# Shaping a minibinder for OpuCA

The target is OpuCA, the ATP-binding protein of a bacterial carnitine transporter, here possibly a single domain. Its binding site spans loops, helices and a strand, with a hydrophobic patch bordered by charged side chains.

Target sequence: MSIVETHNLSFAYAKRQANILDGVSISIQKGEIVGIAGPSGSGKSTLLRLIAGLETPQAGTISILGRIVTGAEAFVPPERRGVGMVFQDYALFPHLTVAKNVEFGLYRLGREERKARMQEMLELVELTGFEKRYPHELSGGQQQRVALARALAPQPVILLMDEPFSNLDAGLKAAIRSDLREILKKSEMTCLFVTHDQQDVDAICDRTIEL

Starting binder, 77 residues: MTLKEKLEKLFFEYMMLWEFYPGLSEEEKKLIQEYSSKIFDVMENEELDEEAIKKLIKLLEEAIEEFKELIEKQKKR

Here is the predicted structure of the unmutated complex.
Amino acid sequence: MSIVETHNLSFAYAKRQANILDGVSISIQKGEIVGIAGPSGSGKSTLLRLIAGLETPQAGTISILGRIVTGAEAFVPPERRGVGMVFQDYALFPHLTVAKNVEFGLYRLGREERKARMQEMLELVELTGFEKRYPHELSGGQQQRVALARALAPQPVILLMDEPFSNLDAGLKAAIRSDLREILKKSEMTCLFVTHDQQDVDAICDRTIEL
Amino acid sequence: MTLKEKLEKLFFEYMMLWEFYPGLSEEEKKLIQEYSSKIFDVMENEELDEEAIKKLIKLLEEAIEEFKELIEKQKKR
């Protein structure tokens, strides 16, 4: 079952410049971890932003769960697309505990439901018992797990990840890549993963698309 | 647009601005952290009724405005 589709997607930041994306069509199946590979400047991050609704293409369509979210006469705002995003430095709130970081996006839930969902996410990422710790009390791998738990907690339709390991030391990346893949598969999360690092692709993704 | 829809949009916008947090000065980071703490305090201590939603909207609008100003200052440095 296809979760995300693009059809002939074309985009340029300025009308005087050549298209960064030119007729791009992709299809992402439920539960897949799909990597977008290519050199810097090839439009990888732009494709994520278009799917998220943060940019508008010159041509083509984007569908999520069979609904056109971007098209000639349709635009669903980003907050209603059901997309989760993970930034490259994890962006944890350093003044908030682990529990509060995971709960932050759960404003729609009542207090008891929010706590229960937070606990479920900590079990998923194997951080049960860390609820009251702060980010500075965590290893880099543990911080990554908290960021992932926060992104998964609202139950997104698809998780969009934009070079999430680019700022981490090389010694940490191998273990974190394996952990990320295991957690995404355990949660059956559909993921579109952008990276310039082939090792990220090889360790995490089910397949790749070259731009 | 309903109050819940506005809250949804503002939460999303606030979370997207967080991408720029690492580039802020330590003083600027503390200001943004204060907003995050106030937003979470409302979520933790209040039922999500109309009054709580209005409080969150006001806090998020202020936080987003401040965050955008700090990001603009960062770009000029």
């Amino acid at each position: 079952m296809s979760i995300v589709e693009t059809h002939n997607l074309s985009f340029a930041y300025a009308k005087r410049q050549a298209n960064i994306l030119d007729g791009v069509s992709i299809s992402i199946q439920k539960g897949e971890i799909v990597g977008i590979a290519g050199p810097s400047g090839s439009g990888k991050s732009t494709l994520l932003r278009l799917i998220a609704g943060l940019e508008t293409p010159q041509a083509g369509t984007i569908s999520i769960l069979g609904r056109i979210v971007t098209g000639a006469e349709a635009f669903v705002p980003p907050e209603r697309r059901g997309v989760g995003m993970v930034f490259q430095d994890y962006a944890l709130f350093p003044h908030l505990t682990v529990a509060k970081n995971v709960e932050f996006g759960l404003y729609r839930l009542g207090r008891e439901e929010r706590k229960a969902r937070m606990q479920e996410m900590l079990e998923l990422v194997e951080l049960t018992g860390f609820e009251k710790r702060y980010p500075h009390e965590l290893s880099g791998g543990q911080q990554q797990r908290v960021a992932l738990a926060r992104a998964l907690a609202p139950q997104p339709v698809i998780l969009l990840m934009d070079e999430p390991f680019s700022n981490l030391d090389a010694g940490l990346k191998a273990a974190i890549r394996s952990d990320l893949r295991e957690i995404l598969k355990k949660s059956e999360m559909t993921c579109l993963f952008v990276t310039h690092d082939q090792q990220d692709v090889d360790a995490i993704c089910d397949r790749t698309i070259e731009l | 647009m309903t109050l819940k829809e506005k809250l949804e949009k503002l939460f999303f916008e606030y979370m997207m601005l967080w991408e720029f947090y690492p580039g802020l000065s330590e003083e600027e980071k503390k200001l943004i952290q204060e907003y995050s703490s106030k937003i979470f305090d409302v979520m933790e201590n209040e039922e999500l009724d109309e009054e709580a939603i209005k409080k969150l909207i006001k806090l998020l609008e202020e936080a987003i405005e401040e965050f955008k100003e700090l990001i603009e200052k960062q770009k000029k440095r």

Every structure and binding outcome here is computed; nothing has been measured. Swaps always change the binder, and each design is built on and compared with the current lead, initially the starting binder.

## Design 1

Binder P22 grazes target D89, and Q33 touches H95. F40, in the binder's second helix, rests on target K100, E103 and F104, while loop residue L48 meets R108. How would you rate P22→K + Q33→E + F40→Y + L48→V: helps, hurts or neutral?

Prediction: It helps, and all four swaps carry forward. Y40's hydroxyl allows hydrogen bonds to target E103 and K115, E33 gains a backbone hydrogen bond with H95, and K22 settles against D89. V48 only brushes the target. The added polar contacts may explain the gain, though no swap is isolated.

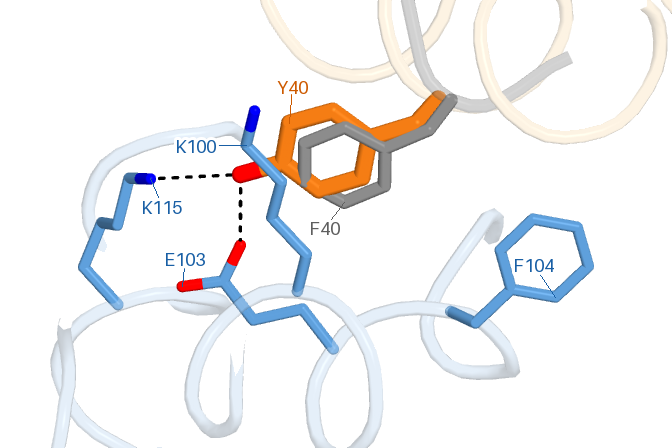
F40→Y beside target K100, E103, F104 and K115, with the old side chain gray, the new one orange and target residues blue. These views use one predicted model apiece and draw its polar contacts as dashes; the text follows the consensus of the predictions, so the two can differ.

## Design 2

Binder Y40 hydrogen-bonds to target E103 and K115, V48 skims the surface, and third-helix K73 and Q74 make no lasting contact. Would Y40→F + V48→L + K73→E + Q74→A disrupt binding?

Prediction: Yes, binding weakens. F40 and L48 recover their original packing, but both hydrogen bonds disappear with the hydroxyl, a plausible cost.

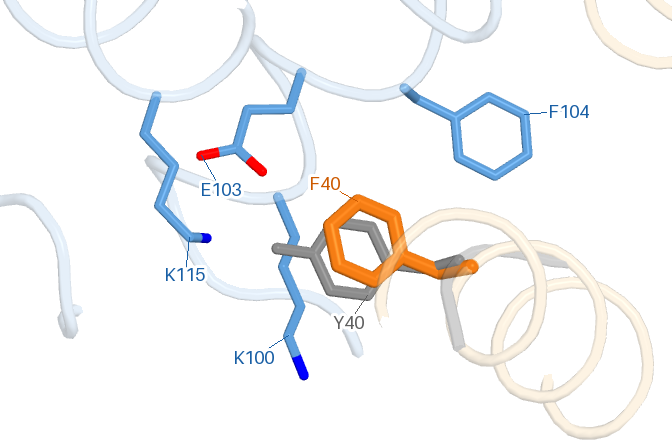
Y40→F beside target K100, E103, F104 and K115.

## Design 3

In the binder's first helix, F12 covers target L54, P78 and E79, and M15 touches F93, F104 and R150. Second-helix M43 meets target F104, Y107 and R114. Does F12→Y + M15→Y + M43→D improve binding?

Prediction: No, it is far worse, with no reliable bound structure. Two hydroxyls and a carboxylate may be costly to bury against this largely nonpolar surface.

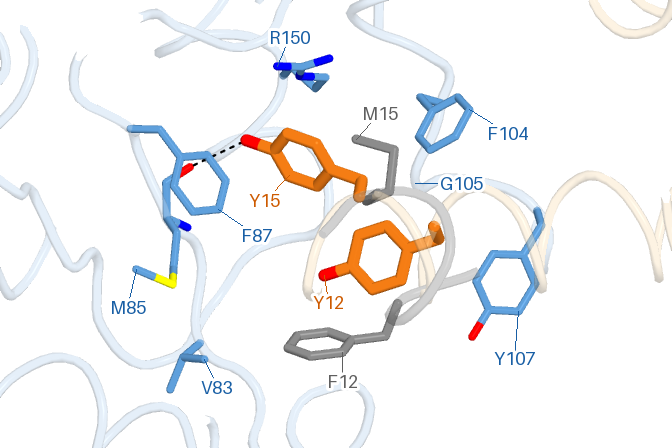
M15→Y and F12→Y near target M85, F87, F104 and R150.

## Design 4

Binder E8 forms salt bridges with target R80 and R108, E13 has no steady partner, W18 lies across F93, P94 and H95, and E33 meets H95. Does E8→R + E13→R + W18→F + E33→K help, hurt or change nothing?

Prediction: It hurts greatly, leaving the binder's placement uncertain. Among three charge reversals, R8 is a likely culprit because it would face two target arginines.

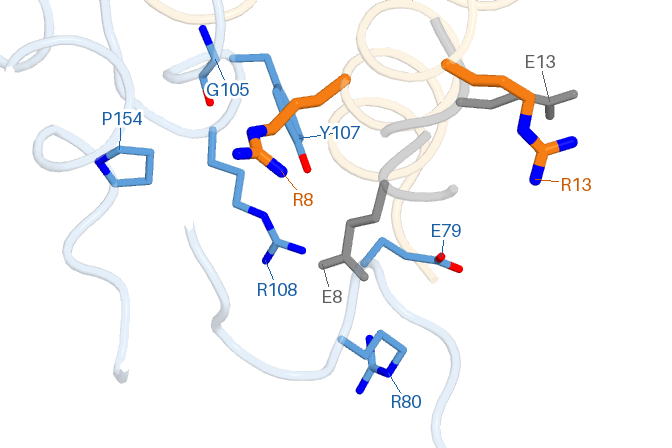
E8→R and E13→R laid onto the lead's pose, near target E79, R80 and R108.

## Design 5

Binder K4 and A63 have no stable target contacts, and E19 barely reaches target D89. Would K4→E + E19→L + A63→G disrupt binding?

Prediction: No, it enhances binding, and this becomes the current lead. E4 forms a salt bridge with target R108, L19 packs against F87, and G63 makes no contact. Binder S36 also gains a hydrogen bond to target H95. Better matching of both charge and hydrophobicity probably contributes.

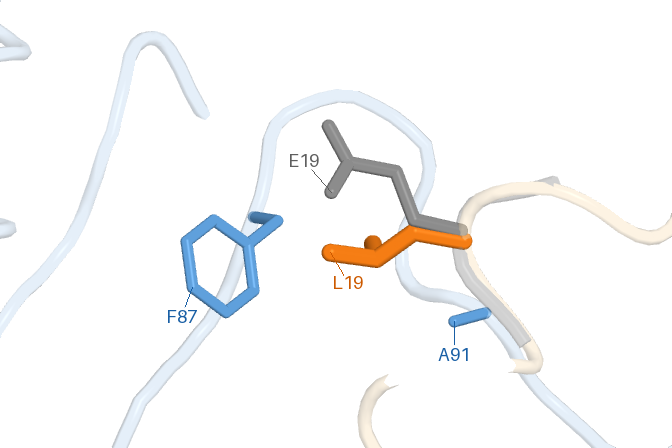
E19→L beside target F87 and A91.

## Design 6

Binder F20 has no regular partner, Y40 bonds to target E103 and K115, and V48 makes glancing contact. Does F20→G + Y40→D + V48→L improve binding?

Prediction: No, it makes binding much worse. D40 pairs with target K100 but cannot reproduce the tyrosine's hydrogen bonds, while L48 touches Y107. Glycine may also loosen the first helix.

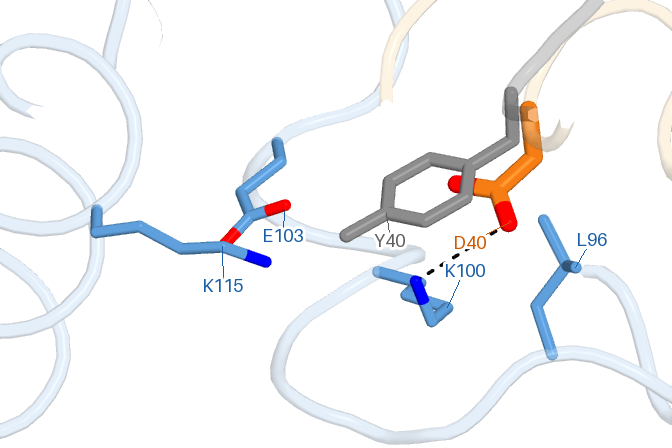
Y40→D among target L96, K100, E103 and K115.

## Design 7

Binder M15 touches target F104 and R150. S36 sits against F93 and F104 and hydrogen-bonds to H95, while Y40 bonds to E103 and K115. How would you rate M15→F + S36→V + Y40→D?

Prediction: It hurts. F15 adds target F93, V36 adds L96, and D40 pairs with K100. These gains apparently fail to offset the lost hydrogen bonds and binder Y14's separation from target F93 and F104.

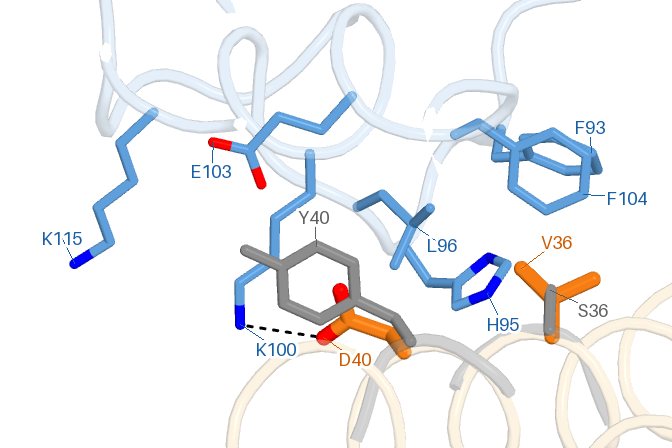
S36→V and Y40→D near target F93, H95, K100 and E103.

## Design 8

Binder S36 and Y40 hydrogen-bond to target H95, E103 and K115 between them, and V48 lies lightly on the R108 loop. Would S36→V + Y40→D + V48→L disrupt binding?

Prediction: Yes, severely. D40 again finds target K100 and L48 meets Y107, but those hydrogen bonds vanish, as does Y14's aromatic packing. Losing both hydroxyls may leave the second helix poorly anchored.

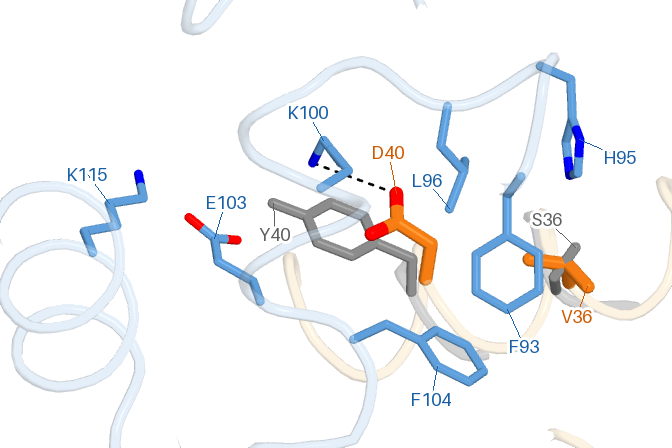
S36→V and Y40→D near target H95, L96, K100 and K115.

## Design 9

Binder E4 pairs with target R108, L19 rests on F87, Y21 on P94, and E33 on H95. Does E4→D + L19→Y + Y21→F + E33→R improve binding?

Prediction: No, binding worsens. D4 keeps the salt bridge, R33 keeps the backbone bond, and Y19 reaches further to target A91 and R150. However, F21 leaves P94 and binder M16 leaves F87, suggesting the larger residue at 19 may displace its neighbors.

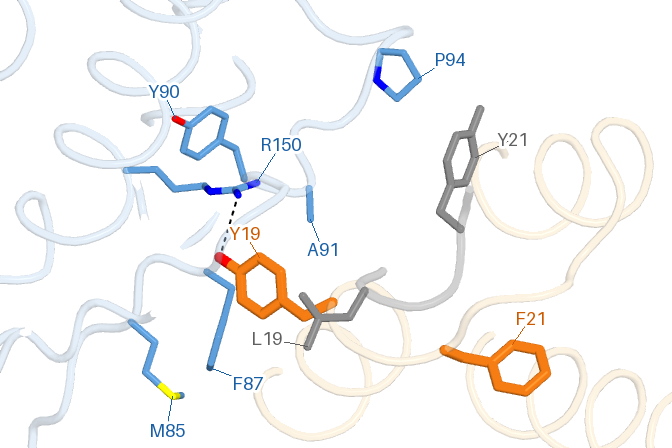
L19→Y and Y21→F near target F87, A91, P94 and R150.

## Design 10

Binder M15 and S36 both touch target F104, S36 also bonds to H95, and V48 skirts R108. Does M15→F + S36→V + V48→L help, hurt or change nothing?

Prediction: It hurts greatly, even with Y40 retained. F15 and V36 pack against target F93, and L48 against R108. As in both earlier V36 designs, the H95 hydrogen bond and Y14's packing are lost, hinting that serine fits better.

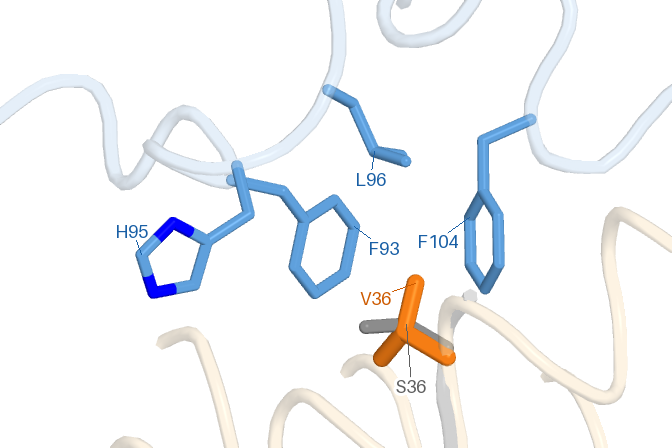
S36→V among target F93, H95, L96 and F104.

## Design 11

Binder E8 pairs with target R80 and R108, and E44 with R111, R114 and K115. F11 and I39 press on target F104, with F11 also on Y107. Would E8→K + F11→K + I39→V + E44→H disrupt binding?

Prediction: Yes, drastically, and no convincing complex forms. Removing two acids from basic surroundings while placing lysine against aromatic rings probably undermines both charge pairing and packing.

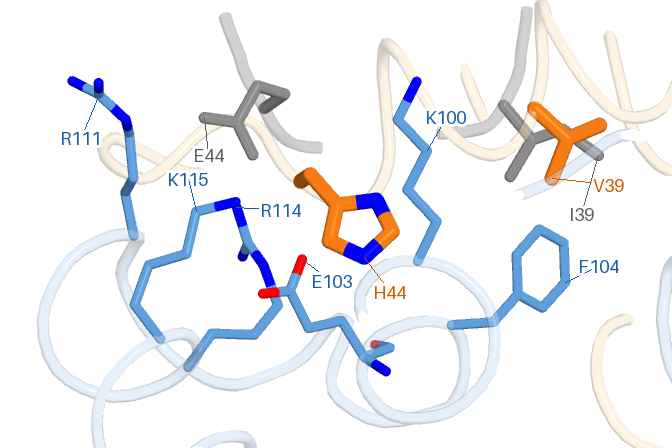
E44→H and I39→V laid onto the lead's pose, near target F104, R111, R114 and K115.

## Design 12

Binder E8 bridges target R80 and R108, Y14 covers F93 and F104, and Y21 touches P94. Does E8→Y + Y14→H + Y21→D improve binding?

Prediction: No, it is far worse, and the binding orientation is unresolved. Tyrosine cannot replace E8's salt bridges, and the other swaps likely sacrifice aromatic packing.

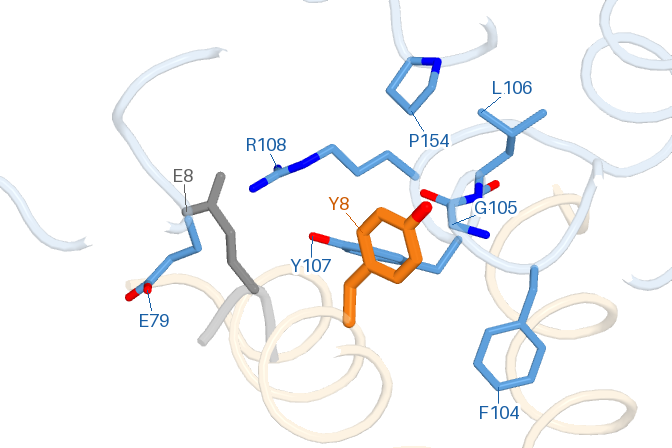
E8→Y laid onto the lead's pose, near target E79, Y107 and R108.

## Design 13

Binder E4 and E8 both pair with target R108, and E8 also with R80. M16 contacts target L54, M85 and F87, and Y21 contacts P94. How would you rate E4→D + E8→V + M16→Q + Y21→H?

Prediction: It hurts. D4 retains its salt bridge, V8 offers only packing, Q16 merely brushes target L54, and H21 shifts to A91. Glutamine seems too polar for methionine's pocket. The complex does hold together, so small valine may be less disruptive at 8 than bulky or positive residues.

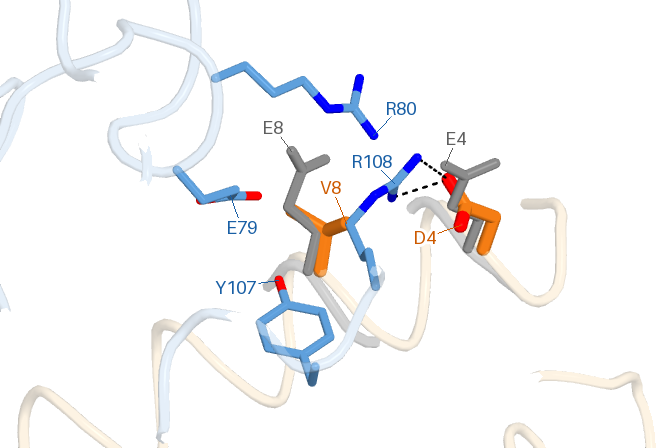
E8→V and E4→D near target E79, R80 and R108.

## Design 14

Binder S36 hydrogen-bonds to target H95, S37 grazes H95 and L96, and Y40 bonds to E103 and K115. Would S36→N + S37→T + Y40→F disrupt binding?

Prediction: Yes, binding declines. N36 and F40 both touch target F104, and T37 stays marginal, but none forms a hydrogen bond to the target. Packing alone seems insufficient here.

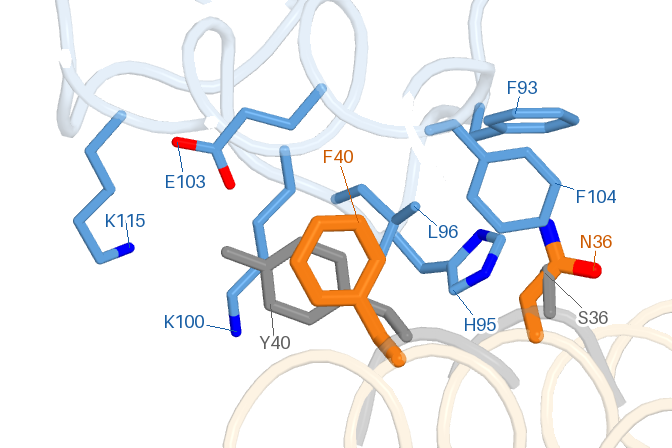
Y40→F and S36→N near target H95, E103, F104 and K115.

## Design 15

Binder K9 touches target E79, Y14 covers F93 and F104, and M15 meets F104 and R150. Does K9→Y + Y14→L + M15→D improve binding?

Prediction: No, it makes binding much worse. Y9 stays on target E79, L14 loses F93, and D15 trades its packing for a salt bridge with R150. That bridge probably cannot repay the cost of putting a charge in the hydrophobic patch.

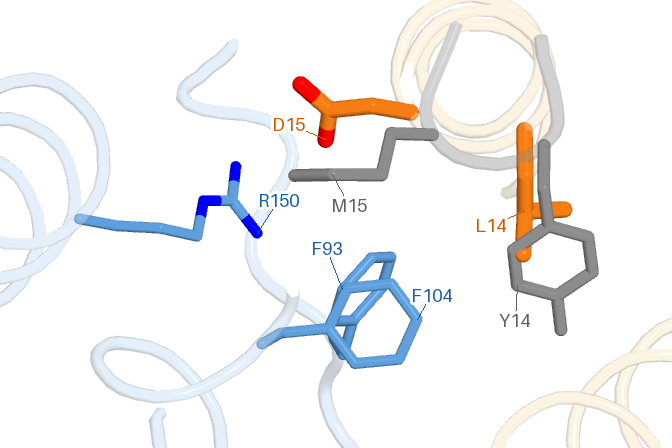
M15→D and Y14→L beside target F93, F104 and R150.

## Design 16

Binder E8 pairs with target R80 and R108, Y14 rests on F93 and F104, and Y40 bonds to E103 and K115. Does E8→F + Y14→F + Y40→L help, hurt or change nothing?

Prediction: It hurts greatly, yielding no trustworthy docked structure. Each swap removes a polar group, and the losses at 8 and 40 are the likeliest causes.

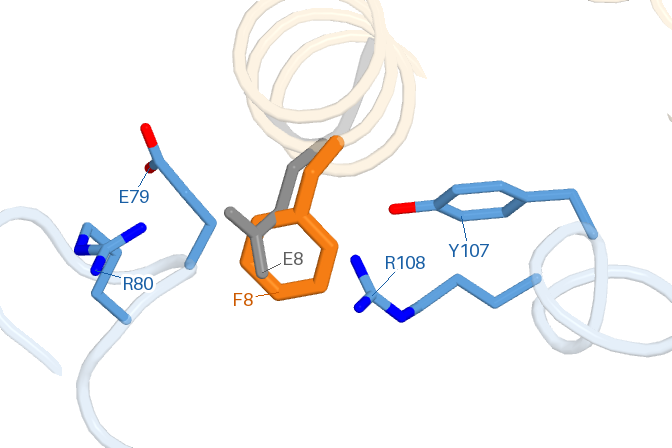
E8→F near target E79, R80, Y107 and R108.

## What OpuCA wants from a binder

Design 5 is the overall best, with a confidently modelled interface and far better predicted binding than the start. It carries K4→E + E19→L + P22→K + Q33→E + F40→Y + L48→V + A63→G.

Its sequence: MTLEEKLEKLFFEYMMLWLFYKGLSEEEKKLIEEYSSKIYDVMENEEVDEEAIKKLIKLLEEGIEEFKELIEKQKKR

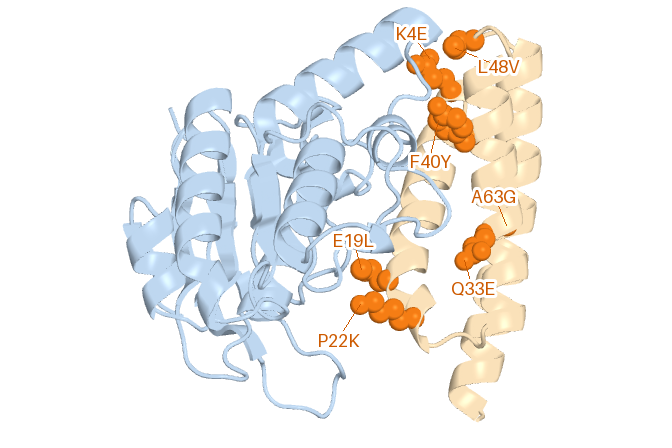
The whole final complex, with the target pale blue, the binder pale orange and side chains that differ from the start as orange spheres.

Because swaps came in groups, each position's preference is an inference. The predictions favor a hydrophobic center: binder F11, Y14, M15, W18, I39 and M43 over target F93, F104 and Y107, with F12, M16 and L19 covering L54, M85 and F87, and Y21 on P94.

Around it, they favor glutamates at binder 4 and 8 facing target R80 and R108, and at 44 facing R111, R114 and K115. Hydroxyl-bearing residues suit two second-helix positions: small S36 for target H95 and long Y40 for E103 and K115.

The predictions argue against positive or bulky residues at 8, charges in the hydrophobic center, and giving up either hydroxyl for extra packing or a lone salt bridge. Every design restoring leucine at 48 also fares worse, though the contacts do not show whether it is responsible.